Substitutions in an antibody Fv against a DUF2158 domain-containing protein

The starting design was an antibody Fv modelled against a DUF2158 domain-containing protein, with its long CDR-H3 loop lying along a target strand and reaching onto a helix. All structures and binding effects here were model predictions, and experiments might show otherwise.

Target: MKAFHVRGIVWETDGKRPVLPAEAKVECESEDGIADALSDTFGWLVSGFAVVEEVEIGHSDESEQG

Starting design: VH: QVQLVQSGAEVKKPGSSVKVSCKASGGSIRSLDISWVRQAPGQGLEWMGWIIAIDGSTNYAQKFQGRVIITADESSNTAYMELNSLKSEDTAVYYCAKNLPVRTGGRSVTLPGVFDIWGQGTMVTVSS VL: DIVLTQTPLSLPVSLGDQASISCRSSQSLQYNPGNSFLHWYLQKPGQSPKLLIYKASNRFSGVPDRFSGSGSGTDFTLKISRVEAEDLGVYFCSQSVDDSSFTFGAGTKLELK

Predicted starting complex, target first:
């Protein structure tokens, strides 16, 4: 499990102007999950972002041991 | 579960500075985004700024830009808020708080500005 | 800055009453239909604020179902279906649209008649 700090999030808004974040912190297994996590949370598709930092975190073992 | 424990009350003179600590337990400070929010006596809540501890990135409210410094120290598992050039109007309780993570499908996104855990507060009194 | 206006500022109740608190935003907080960057906190006397509702209508973990949030865009409501003694205190709405300018309403004091 990793934490990703992402910036420059590009949202596919179909010409509408919703209020959406340009950066976020996302926890998932790999970069492959970042776009889906953002889309599931905010309801718009993501076509791009930049990863500023990634950190290995307490991972799924903490949730299992809890 | 993460807990946030703050340093004790302070009495300060105008023109001085204060540095309030916010120690995390039950988790690493590095995994947290810490905001500082203050409340003057009998008043509402005022957000001052935040730090994303994994890379030290900060955002400050415009009102406090140039007077506030927010830091995080992984080795002591503690975040700090320093407020400089104190005025009597800065008399308030100062809280640290962390952002809420929201899980979806085994992933999570941390919601900036949604505070699920707060410190107990630190009273700072500025008087001559 | 986004201004949040709460009404009423003081709400006297009897235990068991329904209570309703309004929060109005100076601009839209909506990011998609049914979801807005508007949140609710309760601050009991002598305590830190506690999260009740996030994204307009989502109850935070452990919050009783007598609390419900509704609204979208600029007009939001927190309802308490049957007020209990532990619900007394000051309720704040907040917005998180601009991550450099999070703001709060002035508060609504829920108190006994």
């Amino acid at each position: 499990m990793k934490a990703f700090h992402v910036r420059g999030i590009v949202w596919e808004t179909d010409g509408k102007r919703p209020v959406l974040p340009a950066e976020a912190k996302v926890e998932c297994e790999s970069e492959d999950g970042i776009a889906d996590a953002l889309s599931d949370t905010f309801g718009w598709l993501v076509s791009g972002f930049a990863v500023v930092e990634e950190v290995e975190i307490g991972h799924s073992d903490e949730s299992e041991q809890g | 579960q993460v807990q946030l424990v703050q340093s004790g009350a302070e009495v300060k003179k105008p023109g001085s500075s204060v540095k309030v600590s916010c120690k995390a337990s039950g988790g690493s400070i590095r995994s947290l985004d810490i905001s500082w929010v203050r409340q003057a006596p009998g008043q509402g809540l005022e957000w001052m700024g935040w730090i994303i501890a994994i890379d030290g990135s900060t955002n400050y409210a415009q009102k406090f830009q140039g007077r506030v410094i927010i830091t995080a120290d992984e080795s002591s598992n503690t975040a700090y808020m320093e407020l400089n050039s104190l005025k009597s109007e800065d008399t308030a309780v100062y809280y640290c708080a962390k952002n809420l993570p929201v899980r979806t499908g085994g992933r999570s996104v941390t919601l900036p500005g949604v505070f699920d855990i707060w410190g107990q507060g630190t009273m700072v009194t500025v008087s001559s | 800055d986004i201004v949040l206006t709460q009404t009423p500022l003081s709400l006297p109740v009897s235990l068991g009453d329904q209570a309703s608190i309004s929060c109005r935003s100076s601009q839209s907080l909506q990011y998609n239909p049914g979801n807005s960057f508007l949140h609710w906190y309760l601050q009991k006397p002598g305590q830190s604020p506690k999260l009740l509702i996030y994204k307009a209508s989502n109850r935070f973990s452990g919050v009783p179902d007598r609390f419900s949030g509704s609204g979208s865009g600029t007009d939001f409501t927190l309802k308490i279906s049957r007020v209990e003694a532990e619900d007394l205190g000051v309720y704040f709405c907040s917005q998180s649209v601009d991550d450099s300018s999070f703001t709060f309403g002035a508060g609504t004091k829920l108190e006994l008649k």

Antibody residues carry the prefix H: (heavy) or L: (light) and are numbered sequentially along each chain. Target residues have no prefix.

In CDR-H3, H:S108 and H:T110 paired backbone to backbone with E27 and K25. Between them, H:V109 nestled among V26, A37, L38, T41 and F42. H:L111, L:Y31 and L:F37 also gathered around F42, and CDR-L1 reached loop residues V19, L20 and W44. In CDR-H1, H:D33 formed a salt bridge with K25, while CDR-H2 covered strand residues H5, R7, E53 and V55. Each mutant was compared with the parent sequence, meaning the best design up to that point.

1. H:R30F with H:L111G scored far below the starting design. H:R30 had rested on V55 and H:L111 on F42, but the mutant could not be placed reliably on the target. Glycine removes a hydrophobic side chain and loosens the backbone, a plausible cause, although its effect was not separated from that of H:R30F.

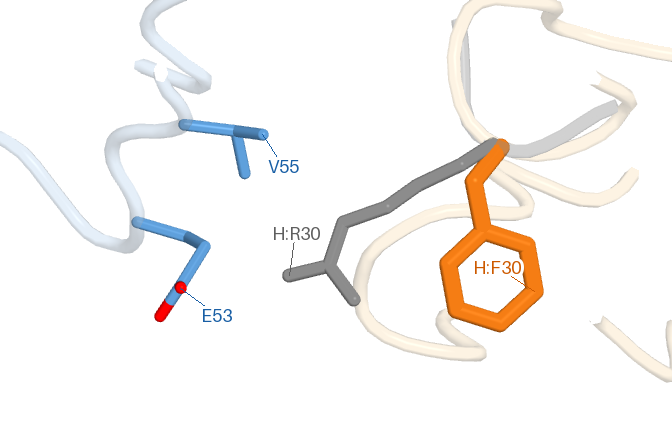
H:R30F is overlaid on the parent pose near E53 and V55, with the old side chain gray, the new one orange and target residues blue. The close-ups each come from a single predicted structure, whose polar contacts are dashed; the text counts only contacts that most of the models share.

2. H:D33S, H:R103K and H:P112F together gave a large predicted loss. No dependable binding orientation emerged. Of the original residues, only H:D33 had touched the target consistently, so losing its salt bridge to K25 was a likely explanation. Replacing a proline could also have reshaped CDR-H3.

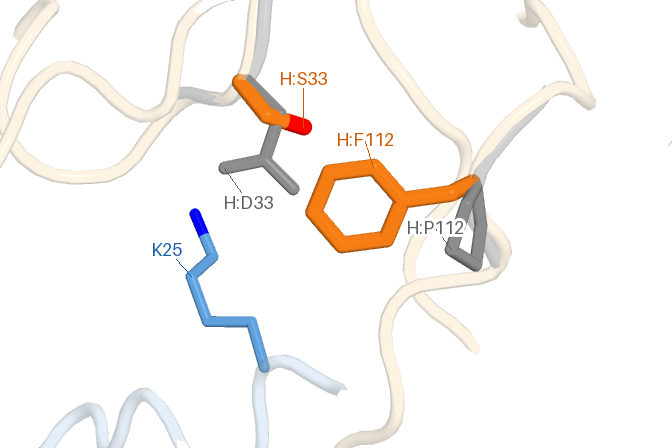
H:P112F and H:D33S are superimposed on the parent pose, with target K25.

3. The combination of H:S57A, H:R107K and H:V109E was computed to be strongly unfavorable. Its placement was uncertain. Previously, H:S57 had hydrogen-bonded to R7, H:R107 had lain against C28, G33 and A37, and H:V109 had filled a largely nonpolar site. Burying a glutamate there would be costly, though the other substitutions may have contributed.

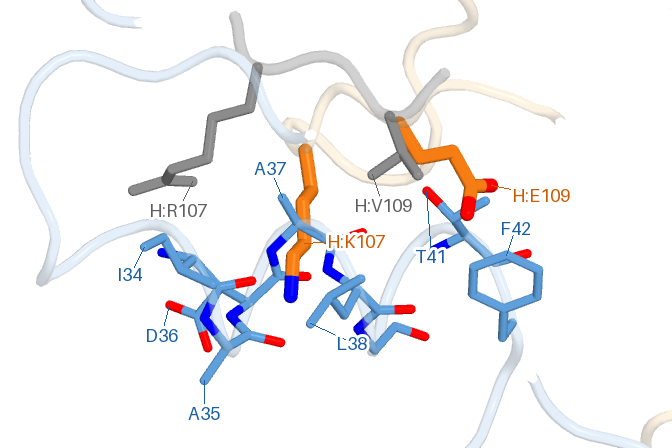
H:V109E and H:R107K are laid onto the parent pose near A37, L38, T41 and F42.

4. With H:I52Q and L:Y31W, computed binding went down sharply. Glutamine kept the contact with H5 and added a hydrogen bond. Tryptophan preserved the contacts with L20, F42 and W44 and bonded to the F42 backbone, while CDR-H3 gained contacts with E62, S63 and E64 in the target's tail. These additions did not explain the loss.

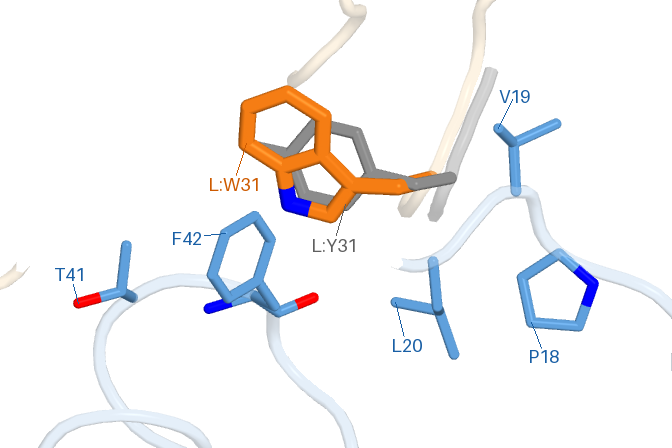
L:Y31W is shown beside V19, L20 and F42.

5. H:R30I with H:R107K scored about level with the starting design, which remained the parent sequence. Isoleucine gave up the V55 contact, and H:I54 picked up A3. Lysine, long and positively charged like arginine, still lay against C28, G33 and A37. Its tolerance here pointed toward H:V109E or H:S57A as the trouble in mutant 3.

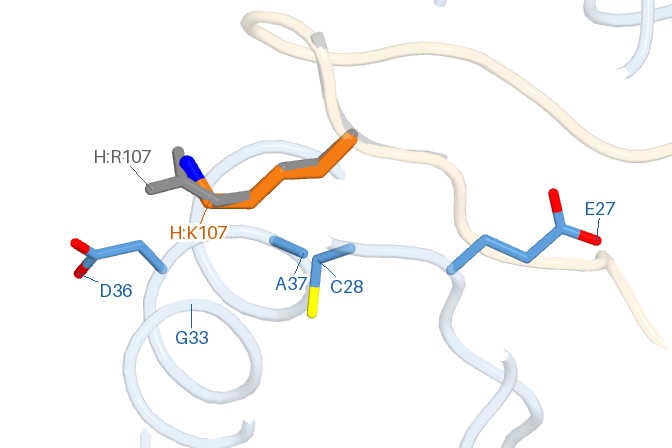
H:R107K appears with C28, G33 and A37.

6. H:T104I with L:N32S produced a predicted gain, and this mutant became the parent sequence. In CDR-H3, isoleucine leaned on helix residue D40 as threonine had. In CDR-L1, serine lost asparagine's hydrogen bond to the F42 backbone and only grazed F42 and W44. Elsewhere, H:I54 met A3 and H:R30 left V55. The contacts offered no clear reason for the gain.

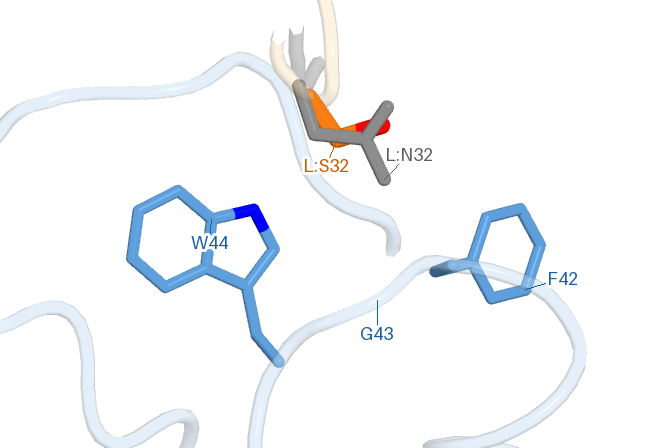
L:N32S is drawn next to F42, G43 and W44.

7. For H:S31E, H:S108Y and L:Y31I, the predicted effect was strongly negative. Their respective backbone hydrogen bonds to K25, E27 and W44 survived, and the new tyrosine lay against E27 and S63. However, the antibody shifted, and V19 lost both its contact with L:F37 and a backbone bond that L:Q30 had made in the parent sequence. A poorer fit along this target loop may have contributed.

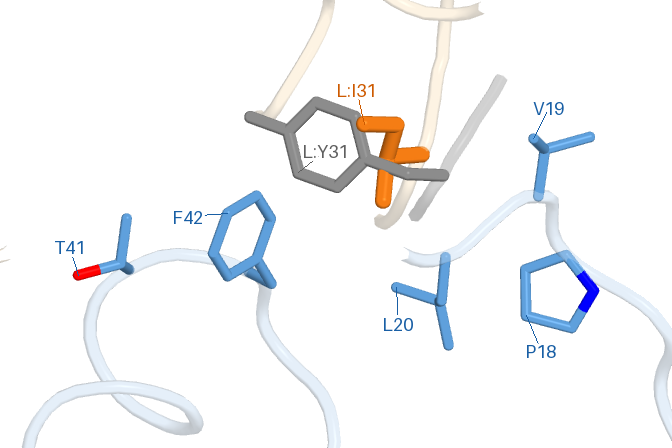
L:Y31I is shown with V19, L20 and F42.

8. A mutant carrying H:D33S, H:D55S and H:S108G scored far below the parent sequence. H:S33 could not form the salt bridge and scarcely reached K25. H:S55 kept the hydrogen bond to H5 but lost E53, and H:G108 maintained the backbone pairing with E27. The missing charge pair was again a likely cause, perhaps compounded by glycine's flexibility.

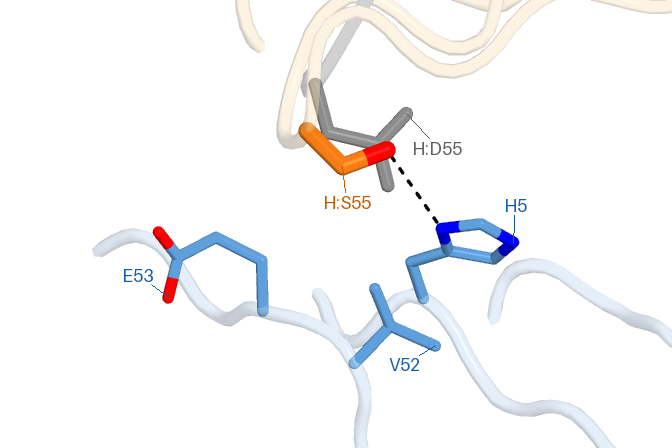
H:D55S appears near H5, V52 and E53.

9. H:R103N with H:R107Y was computed to be highly unfavorable. Asparagine made backbone bonds to E64 and G66, where arginine had had no regular partner. Tyrosine kept C28 and A37, left G33, and hydrogen-bonded to D40 and the D36 backbone. Meanwhile, H:V109 lost L38 and gained V26. The rigid ring may have altered how the loop sat, but the contacts gave no firm explanation.

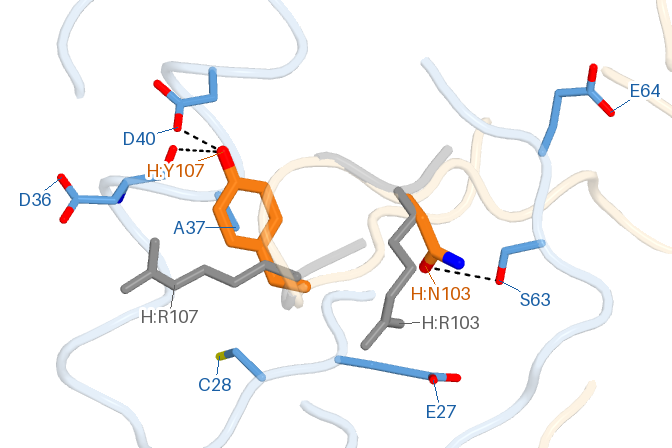
H:R107Y and H:R103N are shown with C28, D36, A37, D40 and E64.

10. H:D33N with L:Y31R led to a large predicted loss. The model found no convincing arrangement of the complex. Asparagine resembles aspartate in shape but lacks the charge that had paired with K25, and arginine put a charge where tyrosine had lain against hydrophobic F42. Either could have been responsible.

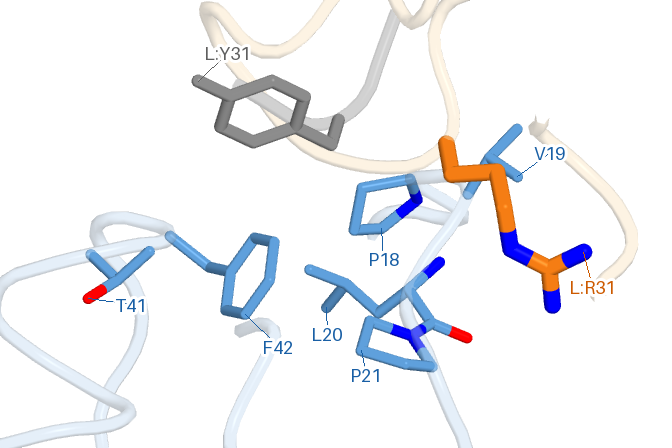
L:Y31R is overlaid on the parent pose beside V19, L20 and F42.

11. After H:I104L and L:S28I, computed binding went down steeply. Leucine still touched D40, while L:I28 lost serine's marginal contact with V19. As in mutant 7, V19 parted from L:Q30 and L:F37, although here it gained L:Y31. Disturbance of CDR-L1 was one possible cause, and the different branching of leucine in CDR-H3 was another.

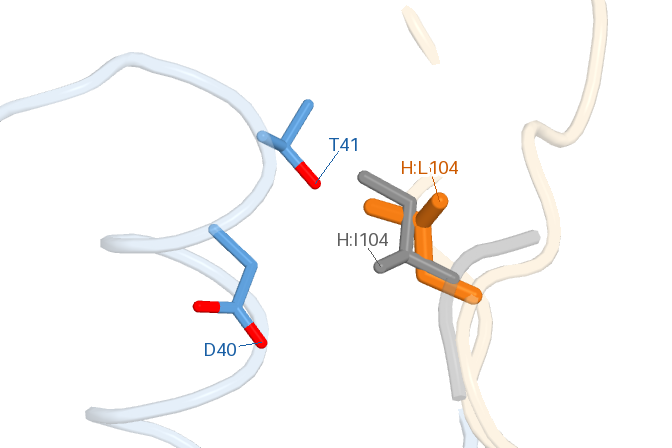
H:I104L is drawn beside D40 and T41.

12. The predicted effect of H:D33S with H:I54L was strongly negative. Leucine retained A3 and V55 and extended to F4 and E53, and H:W50 met E23, but serine again fell almost out of reach of K25. Every mutant lacking H:D33 had fared badly, with different companion substitutions, which suggested that the salt bridge mattered more than this added packing.

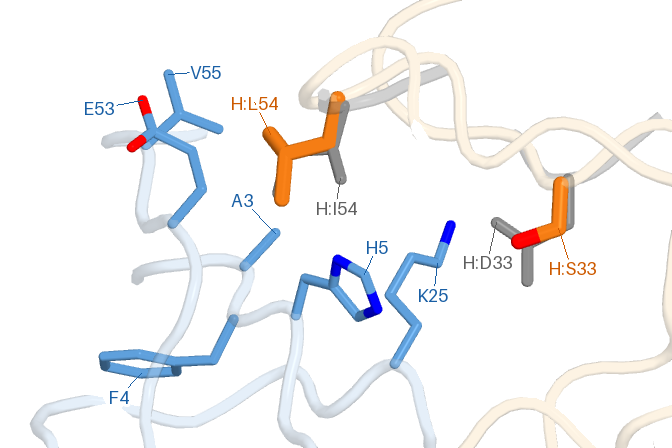
H:I54L and H:D33S appear with A3, F4, K25, E53 and V55.

13. H:A53S, H:R103K and H:P112F scored above the parent sequence, and all were carried forward. The first two positions had no persistent target contact before or after. Phenylalanine reached A24, unlike proline, and H:W50, H:V109 and L:Y31 gained E23, V26 and V19, respectively. L:D99 no longer sat near the like-charged E23, although K25 lost its bond to H:S31 and its packing with H:T110. Added nonpolar contact and reduced repulsion may have helped. Mutant 2 had also carried H:R103K and H:P112F, further implicating H:D33S in that loss.

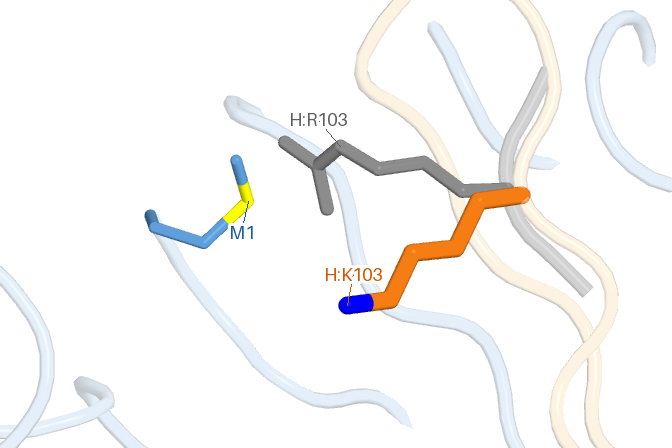
H:R103K is shown with target M1.

14. H:W50R, H:S108L and L:D98M left computed binding essentially unchanged and were not retained. Arginine replaced tryptophan's packing against E23 with a salt bridge, possibly an even exchange. Leucine kept the backbone bond to E27 and added packing against E27 and E62. Neither L:D98 nor L:M98 engaged the target consistently.

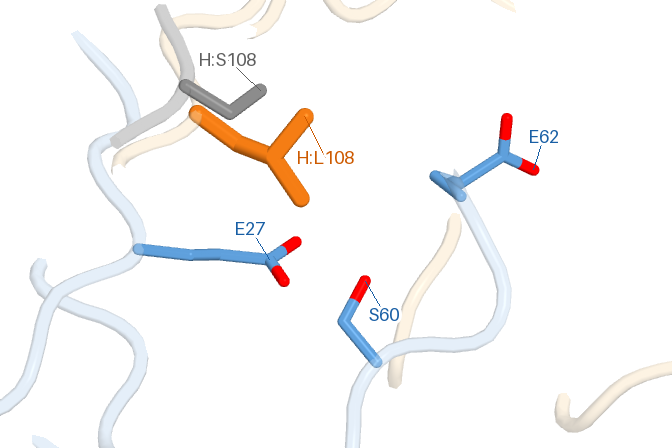
H:S108L appears near E27, S60 and E62.

15. H:T110D with H:L111R brought a large predicted loss. The complex no longer had a well-defined pose. Threonine had paired with the K25 backbone, and leucine had covered F42. Aspartate is less suited to strand geometry, and arginine brought charge to a hydrophobic patch, so both were plausible causes. The result echoed mutant 1, which also lacked H:L111.

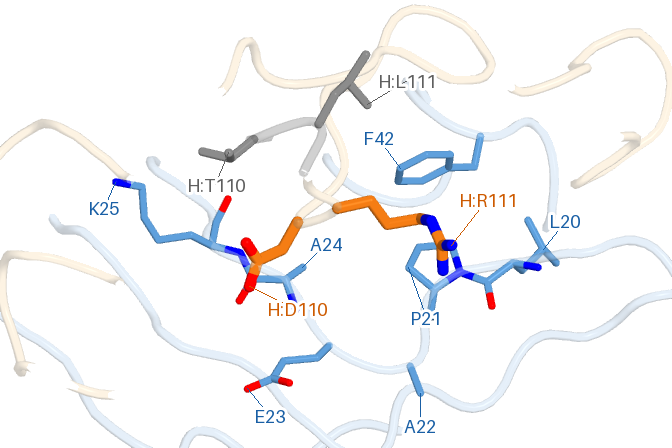
H:T110D and H:L111R are superimposed on the parent pose near E23, A24, K25 and F42.

16. H:I104T with L:S32N, the reverse of mutant 6, had a roughly neutral predicted effect, and the parent sequence stood. Threonine kept the D40 contact, asparagine stayed against W44 and restored the bond to the F42 backbone, and H:F112 reached K25. The earlier advantage of isoleucine and serine therefore seemed to depend on the surrounding sequence.

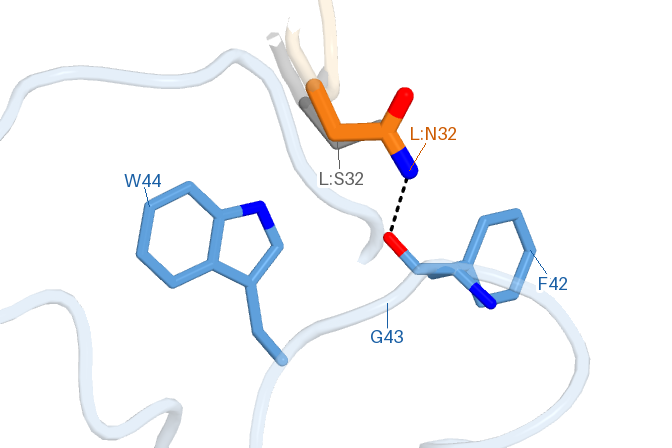
L:S32N is drawn with F42, G43 and W44.

17. H:S108F, H:F112L and L:D98M scored about the same as the parent sequence and were not kept. H:F108 rested on E27 with the backbone bond intact, and methionine reached P21 and E23, where aspartate had made no regular contact. H:L112 lost A24, and L:S32 left W44. Either the changes offset one another or the A24 contact contributed little.

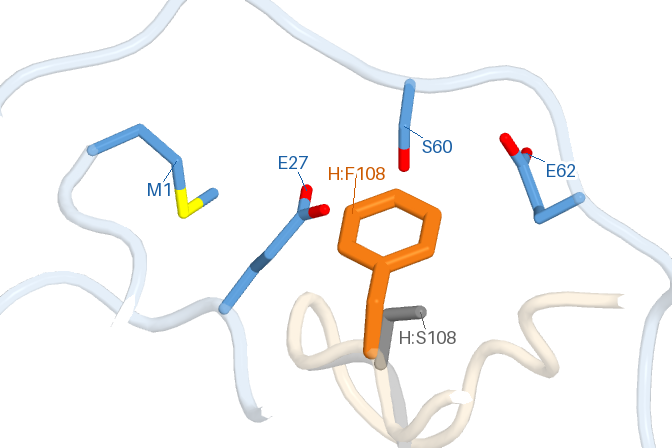
H:S108F is shown near M1, E27, S60 and E62.

The best design overall was mutant 13, a large predicted gain over the start. It carried H:A53S, H:R103K, H:T104I, H:P112F and L:N32S.

Final design: VH: QVQLVQSGAEVKKPGSSVKVSCKASGGSIRSLDISWVRQAPGQGLEWMGWIISIDGSTNYAQKFQGRVIITADESSNTAYMELNSLKSEDTAVYYCAKNLPVKIGGRSVTLFGVFDIWGQGTMVTVSS VL: DIVLTQTPLSLPVSLGDQASISCRSSQSLQYSPGNSFLHWYLQKPGQSPKLLIYKASNRFSGVPDRFSGSGSGTDFTLKISRVEAEDLGVYFCSQSVDDSSFTFGAGTKLELK

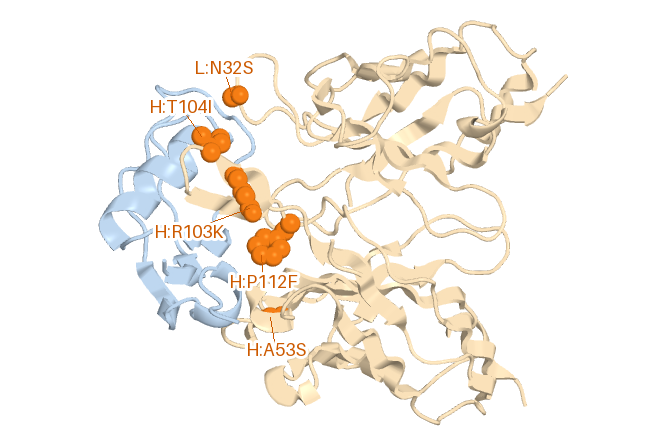
The final complex is shown with the target pale blue, the antibody pale orange and side chains that differ from the start as orange spheres.

For this target, the predictions favored a CDR-H3 that paired with the backbone of K25 and E27 and presented nonpolar side chains alongside: H:V109 between strand and helix, and H:L111 against F42. They also favored a negative charge opposite K25, supplied by H:D33. Around this core, L:Q30, L:Y31 and L:F37 held the surface formed by V19, F42 and W44. CDR-H2 combined nonpolar packing from H:I52 and H:I54 with hydrogen bonds from H:D55 to H5 and from H:S57 to R7. Because substitutions always came in groups, these individual preferences remained inferences.

The predictions allowed lysine at H:107, leucine or phenylalanine at H:108 and H:112, threonine or isoleucine at H:104, and serine or asparagine at L:32. They disfavored mutants that neutralized H:D33, put charge at H:V109 or H:L111, removed the H:L111 side chain, or replaced L:Y31, even with another aromatic residue. Extra contacts alone, particularly with the target's tail, were no reliable sign of better predicted binding.